# A minibinder against a ricin B lectin domain protein

A tryptophan closed the target's chain, and it lay right where the binder's first helix and first strand came together. The target was a ricin B lectin domain-containing protein from Polymorphospora rubra, and its partner was a minibinder of 66 residues.

Here is the target: MRKVWKIAATMTLPAIAVLGLSTLTKTDSPNSSTPAPPATRSNSIVDTTAAGPFNIYNPVTGKCMDLVGAGAGRPGDPVIQYTCDNTEADNQRWYVDYRRGFSSFTIRNAKSGLCVDLPGTAAPANGTALIQRTCTPSPNDNQLFYFEDELLRNVKGDSCVAGADGNGATLGTYICLVADDHWWQLLW

And here is the starting binder: MQEADFLNFVQALAEELGAKGVKYHRRGRLRATLTLPDGRRYLLTMFENEDNPDSPIVEIEPDDDQ

That tryptophan was the target's Trp188. At the outset, the binder's helix lay across the target's Tyr98 and Phe54, its first strand paired with the target's last residues, and its fourth strand ran beside the target's N-terminal segment. Each design made one replacement in the best binder so far, which I'll call the parent. All structures and binding effects were computed, and none was measured.

1. Given H25F, in the first strand, the model expected greatly improved binding. The histidine had rested against the target's Glu150 and Gln185, and phenylalanine kept those neighbours, perhaps covering their methylene groups better with its nonpolar ring. The pose also shifted: the binder's Leu7 reached the target's Leu186 and Trp188, while the binder's Glu3 lost a hydrogen bond to the target's Ser103. This design became the parent.

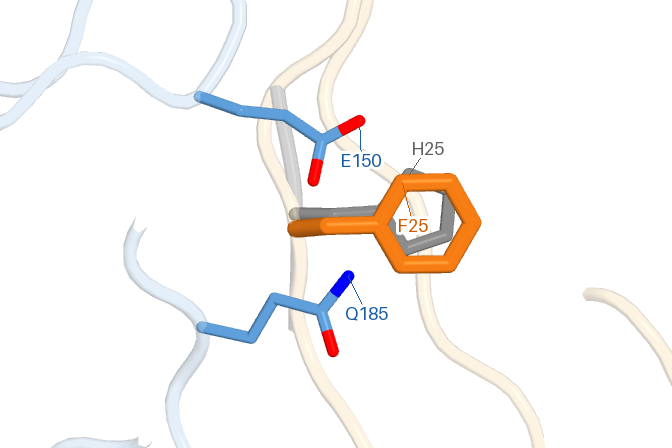
H25F, with the old side chain in gray, the new one in orange, and the target's Glu150 and Gln185 in blue. Here and below, any dashes link polar atoms that lie close in one sampled model; only those that persist from model to model count as bonds in the text.

2. Carrying E3R, near the start of the helix, the design was predicted to bind far more weakly than the parent. Glutamate had leaned on the target's Tyr98 and hydrogen-bonded to it. With arginine, the model could not place the binder reliably, so I can only infer that a long, positive donor was a poor substitute for a negative acceptor.

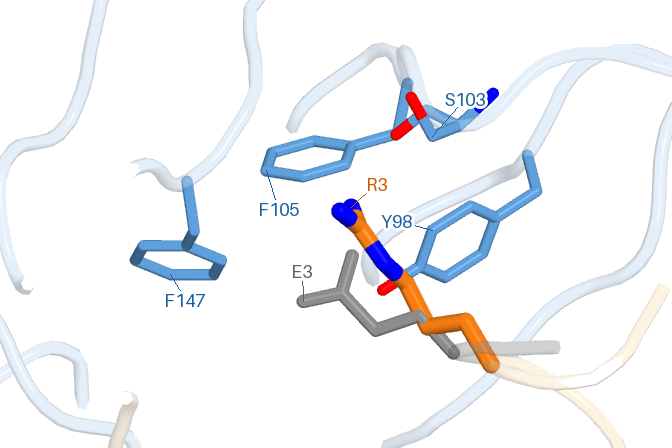
E3R laid onto the parent's pose, with the target's Tyr98, Ser103, Phe105 and Phe147.

3. When V22W was introduced into the first strand, predicted binding improved. Valine had touched the target's Trp188 and shared a backbone hydrogen bond with it. Tryptophan preserved both interactions and also reached the target's Phe54, plausibly filling out an aromatic cluster. The binder moved, and its Leu7, Val10 and Tyr24 left Trp188. The new parent carried both H25F and V22W.

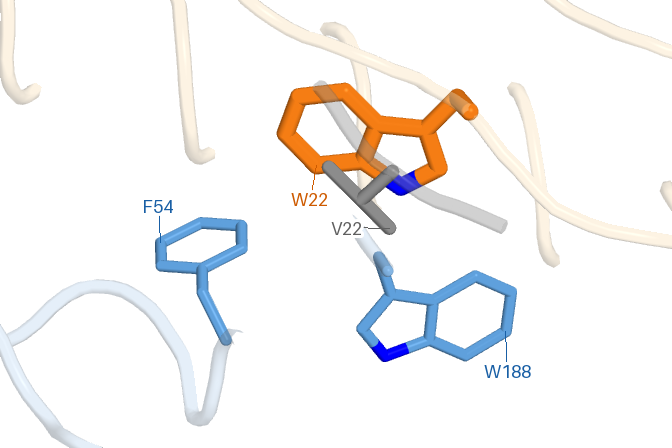
V22W beside the target's Phe54 and Trp188.

4. Per the model, binding after Q11M fell sharply. In the parent, this helix glutamine lay against the target's Trp188 and hydrogen-bonded to it. Methionine met the target's Gly52 instead, and the binder's Arg26 lost touch with the target's Asp149. The two side chains were similar in size, so the missing amide probably mattered.

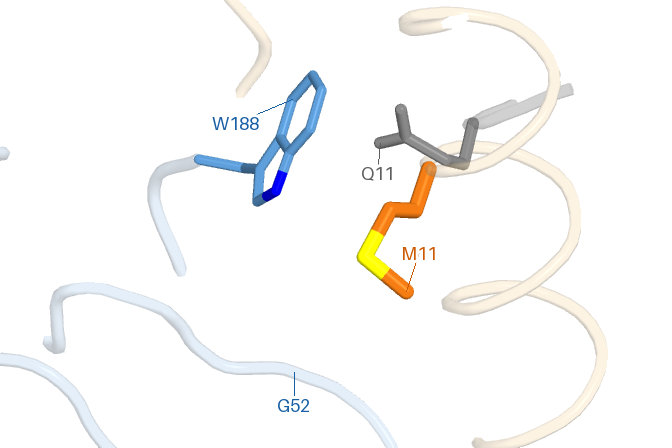
Q11M with the target's Gly52 and Trp188.

5. The L17K design was predicted to associate about as readily as the parent. Leucine, further along the helix, had touched the target's Ile16, whereas lysine found the target's Leu19. Its long hydrocarbon stem may have supplied a comparable greasy contact. A tie did not displace the parent, so leucine stayed.

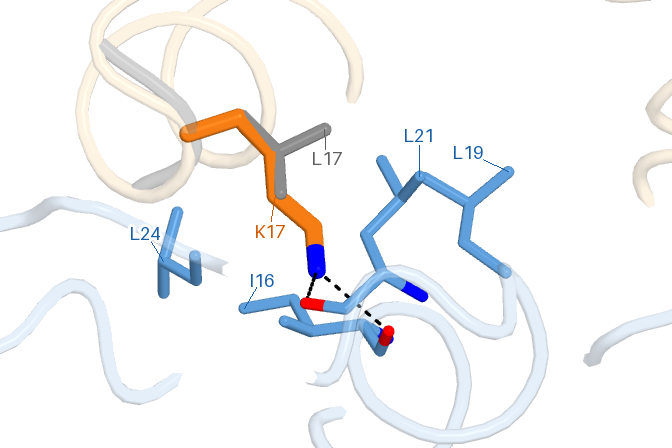
L17K, with the parent laid onto the new pose, among the target's Ile16, Leu19, Leu21 and Leu24.

6. For S55W, in a binder loop, computed affinity was similar to the parent's. Serine had hydrogen-bonded to the backbone of the target's Val4, while tryptophan found no lasting partner. Apparently that bond was dispensable, and the large ring added nothing.

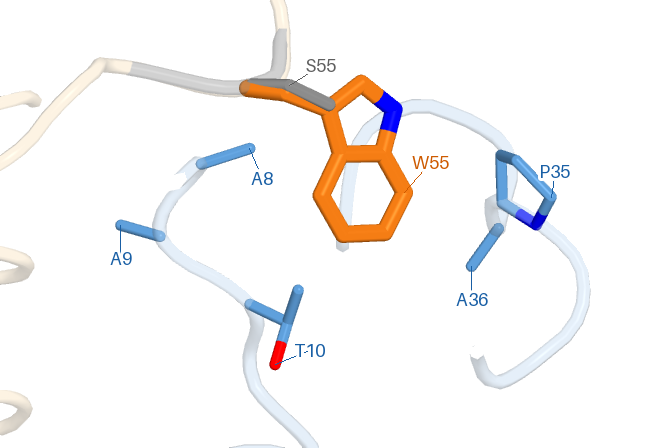
S55W, with the parent superposed on the new pose, near the target's Ala8, Ala9 and Thr10.

7. Given D54E, next door in the loop, the model expected essentially unaltered binding. Aspartate had only grazed the target's Lys3 and Val4, and glutamate just brushed the target's Thr10. The binder's Ile60 picked up the target's Leu21 without evident benefit. Lengthening so peripheral an acid seemed to matter little.

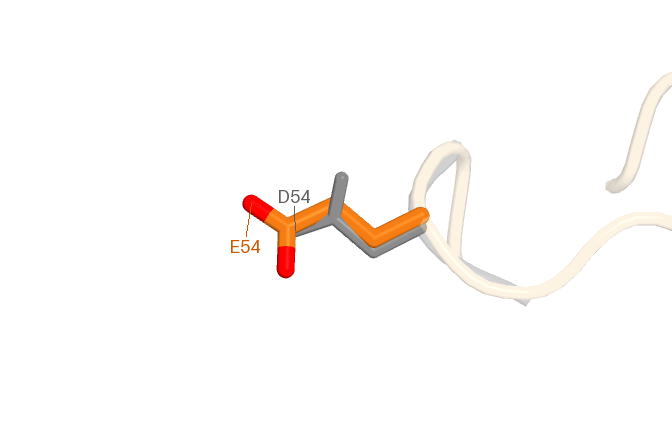
D54E, with the parent laid onto the new pose and no target residue near enough to draw.

8. Carrying S55F, the design was probably no different from the parent, by the model's estimate. The serine's hydrogen bond to the backbone of the target's Val4 disappeared again, and phenylalanine made no consistent contact. Neither aromatic ring had found a surface to settle on from this position.

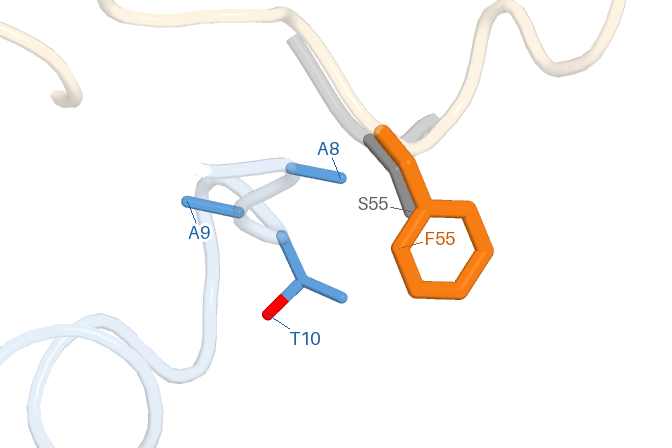
S55F, with the parent superposed on the new pose, beside the target's Ala8, Ala9 and Thr10.

9. When I60F was introduced into the fourth strand, predicted binding stayed about the same. Isoleucine had touched the target's Ile7 and Leu13, and phenylalanine retained only Ile7. This hydrophobic stretch seemed to accept either a branched chain or a ring, and the parent kept its isoleucine.

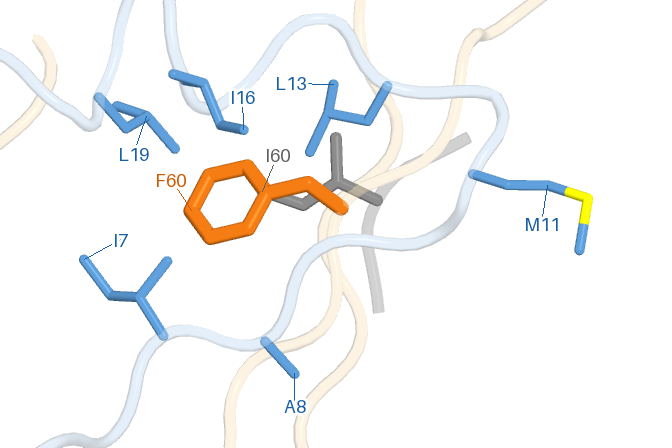
I60F among target residues including Ile7, Met11, Leu13 and Ile16.

10. Per the model, N49L moved binding neither up nor down to any clear degree. The loop asparagine had scarcely reached the target's Lys6, and leucine formed no persistent contact, so its hydrophobic surface presumably went unused. The pose changed and the binder's Phe9 left the target's Ile7, at no apparent cost.

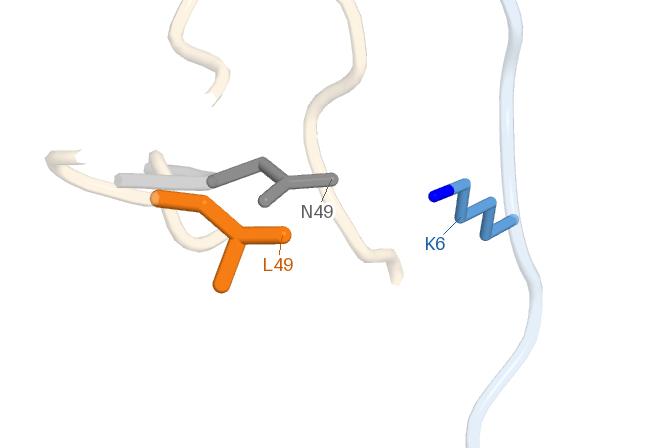
N49L with the target's Lys6.

11. The Y24M design was predicted to associate far less readily than the parent. From the first strand, tyrosine had rested on the target's Phe147 and Leu186. Methionine held on to Leu186, backbone hydrogen bond included, but lost Phe147, which suggested that the ring mattered. Among other changes as the binder shifted, its Leu7 and Lys23 parted from the target's Leu186 and Gln185, respectively.

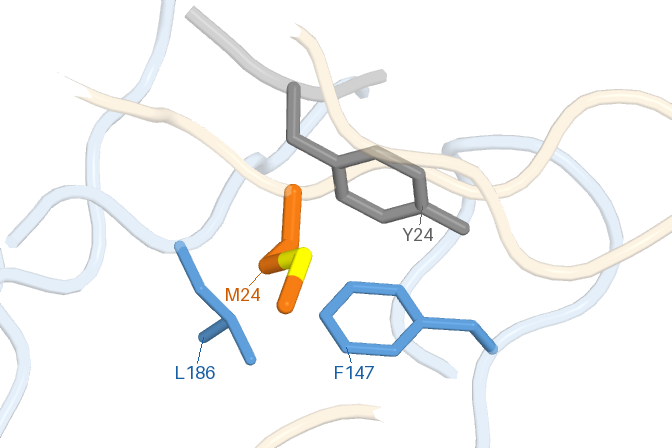
Y24M beside the target's Phe147 and Leu186.

12. For F25H, which restored the original first-strand histidine, computed affinity was lower than the parent's. Phenylalanine had sat against the target's Glu150 and Gln185, whereas histidine, in a shifted pose, only skimmed them. The preference for the less polar ring thus held with the binder's Trp22 present, and phenylalanine stayed.

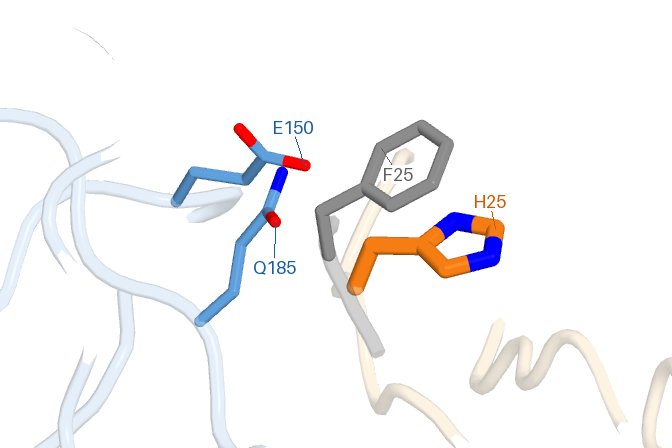
F25H with the target's Glu150 and Gln185.

13. Given E3F, back in the helix, the model expected greatly diminished binding. Phenylalanine traded the glutamate's hold on the target's Tyr98 for contacts with the target's Val96, Phe105 and Phe147. The pose shifted, and the binder's Ala4, Leu7 and Asn8 lost their respective links to the target's Thr49, Tyr98 and Ala50. The new hydrophobic contacts apparently could not repay unseating the helix.

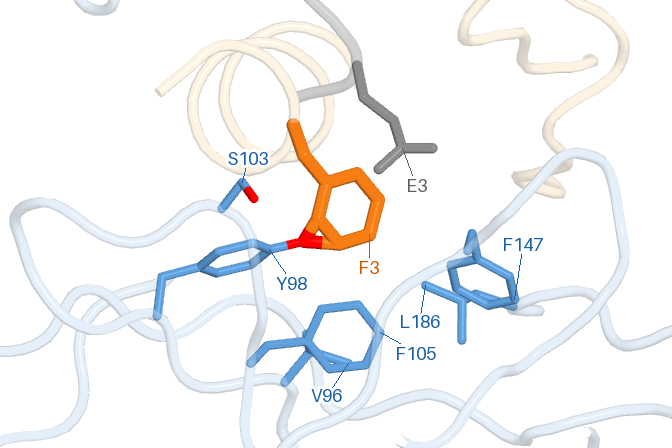
E3F among target residues including Val96, Tyr98, Phe105 and Phe147.

14. Carrying Y24F, the design was expected to bind much as the parent did, and it was not adopted. Phenylalanine kept the tyrosine's contacts with the target's Phe147 and Leu186, along with the strand's backbone bond, although the binder's Lys23 and Arg26 slipped off the target's Gln185 and Asp149. Set beside methionine, this suggested that the ring was needed and the hydroxyl optional.

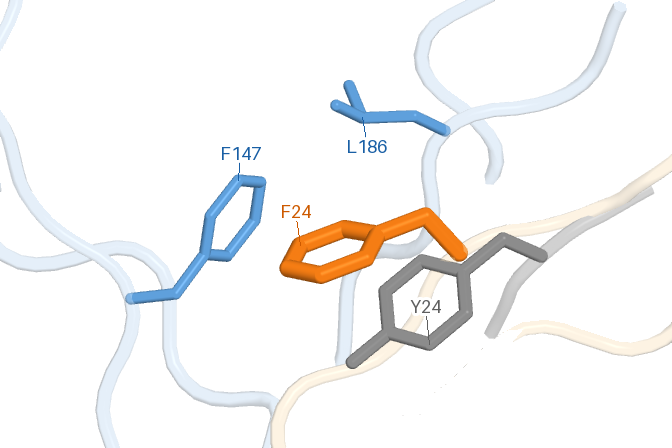
Y24F with the target's Phe147 and Leu186.

15. When E3L was introduced into the helix, predicted binding weakened severely. No dependable pose emerged, so there were no new contacts to inspect. Arginine, phenylalanine and leucine had all fared badly here, and the simplest inference was that each lacked the carboxylate that suited the target's Tyr98.

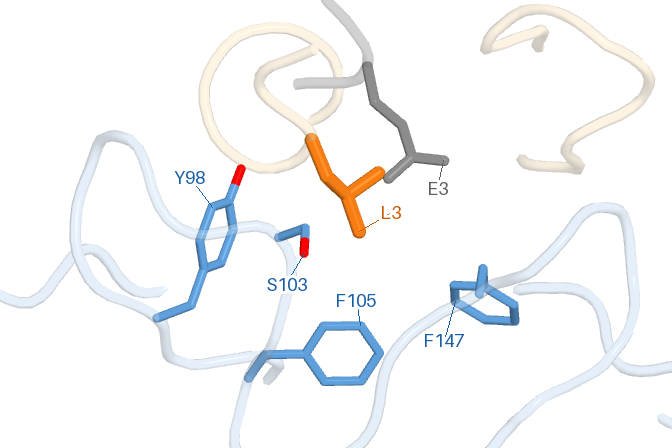
E3L with the target's Tyr98, Ser103, Phe105 and Phe147.

16. Per the model, binding after F9L held roughly level. This helix phenylalanine had touched the target's Trp5 and Ile7, and leucine touched Ile7 and the target's Ala9. In the altered pose, the binder's Pro37, Pro56 and Ile60 picked up the target's Thr25, Ala9 and Trp5, respectively, perhaps compensating for the smaller side chain.

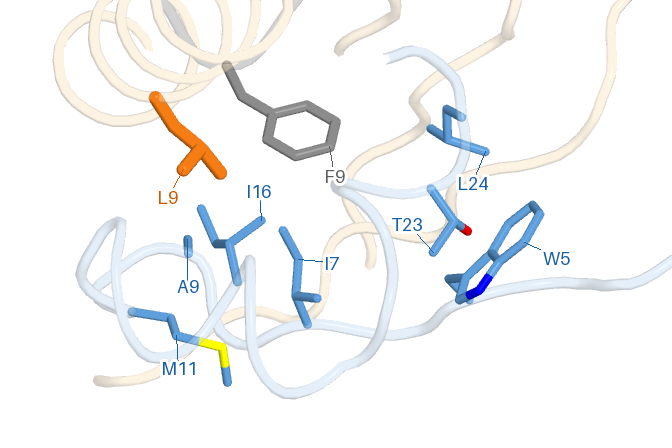
F9L among target residues including Trp5, Ile7 and Ala9.

17. The R27D design was predicted to associate much less readily than the parent. Arginine, in the loop after the first strand, had formed a salt bridge with the target's Glu150. Aspartate offered only a backbone hydrogen bond to the target's Asp149, and its charge was probably repelled by these acidic neighbours. The binder shifted, and although its helix gained contacts, its Trp22 lost both the target's Phe54 and Trp188.

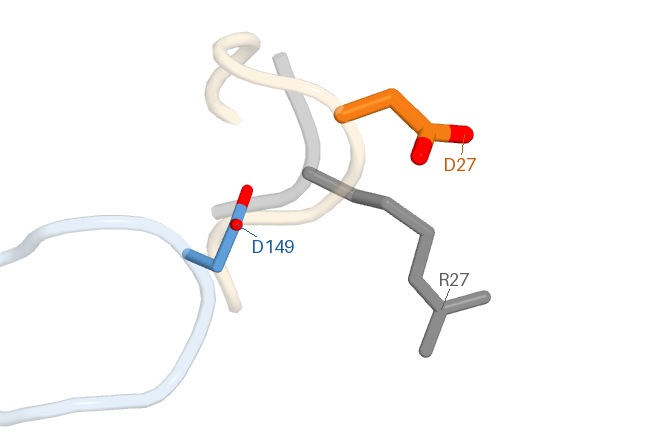
R27D, with the parent laid onto the new pose, beside the target's Asp149.

The best binder overall was therefore design 3, which carried H25F and V22W. It was predicted to bind far better than the starting binder, and its interface was modelled with confidence.

Here is its sequence: MQEADFLNFVQALAEELGAKGWKYFRRGRLRATLTLPDGRRYLLTMFENEDNPDSPIVEIEPDDDQ

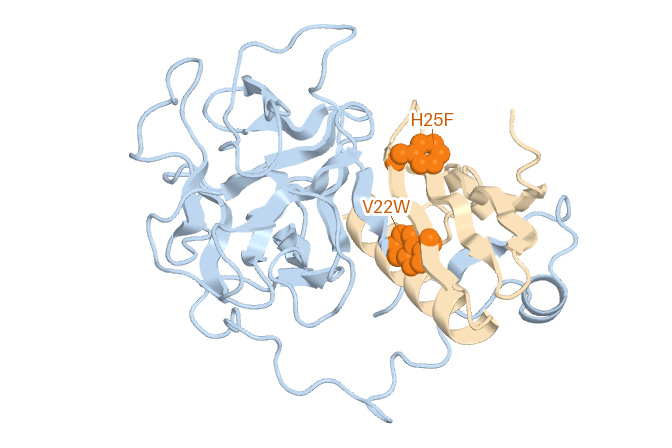
The whole final complex, with the target in pale blue, the binder in pale orange, and the binder's Trp22 and Phe25 as orange spheres.

So what did this target want? The predictions favored a first strand that paired with the target's C-terminal backbone and presented aromatic side chains. That meant tryptophan at binder position 22 for the target's Phe54 and Trp188, tyrosine or phenylalanine at 24 for its Phe147 and Leu186, and phenylalanine at 25 for its Glu150 and Gln185.

Around those rings, they favored particular polar partners: glutamate at binder position 3 for the target's Tyr98, glutamine at 11 for its Trp188, and arginine at 27 for its Glu150. Binder positions 9, 17, 49, 54, 55 and 60, which faced the target's N-terminal segment, tolerated the replacements tried but gained nothing clear from them.

The changes to avoid, on these predictions, were reversing the charge at binder position 3 or 27, removing the ring at 24, returning to histidine at 25, and exchanging the hydrogen-bonding side chain at 3 or 11 for a hydrophobic one, however greasy the nearby target surface looked.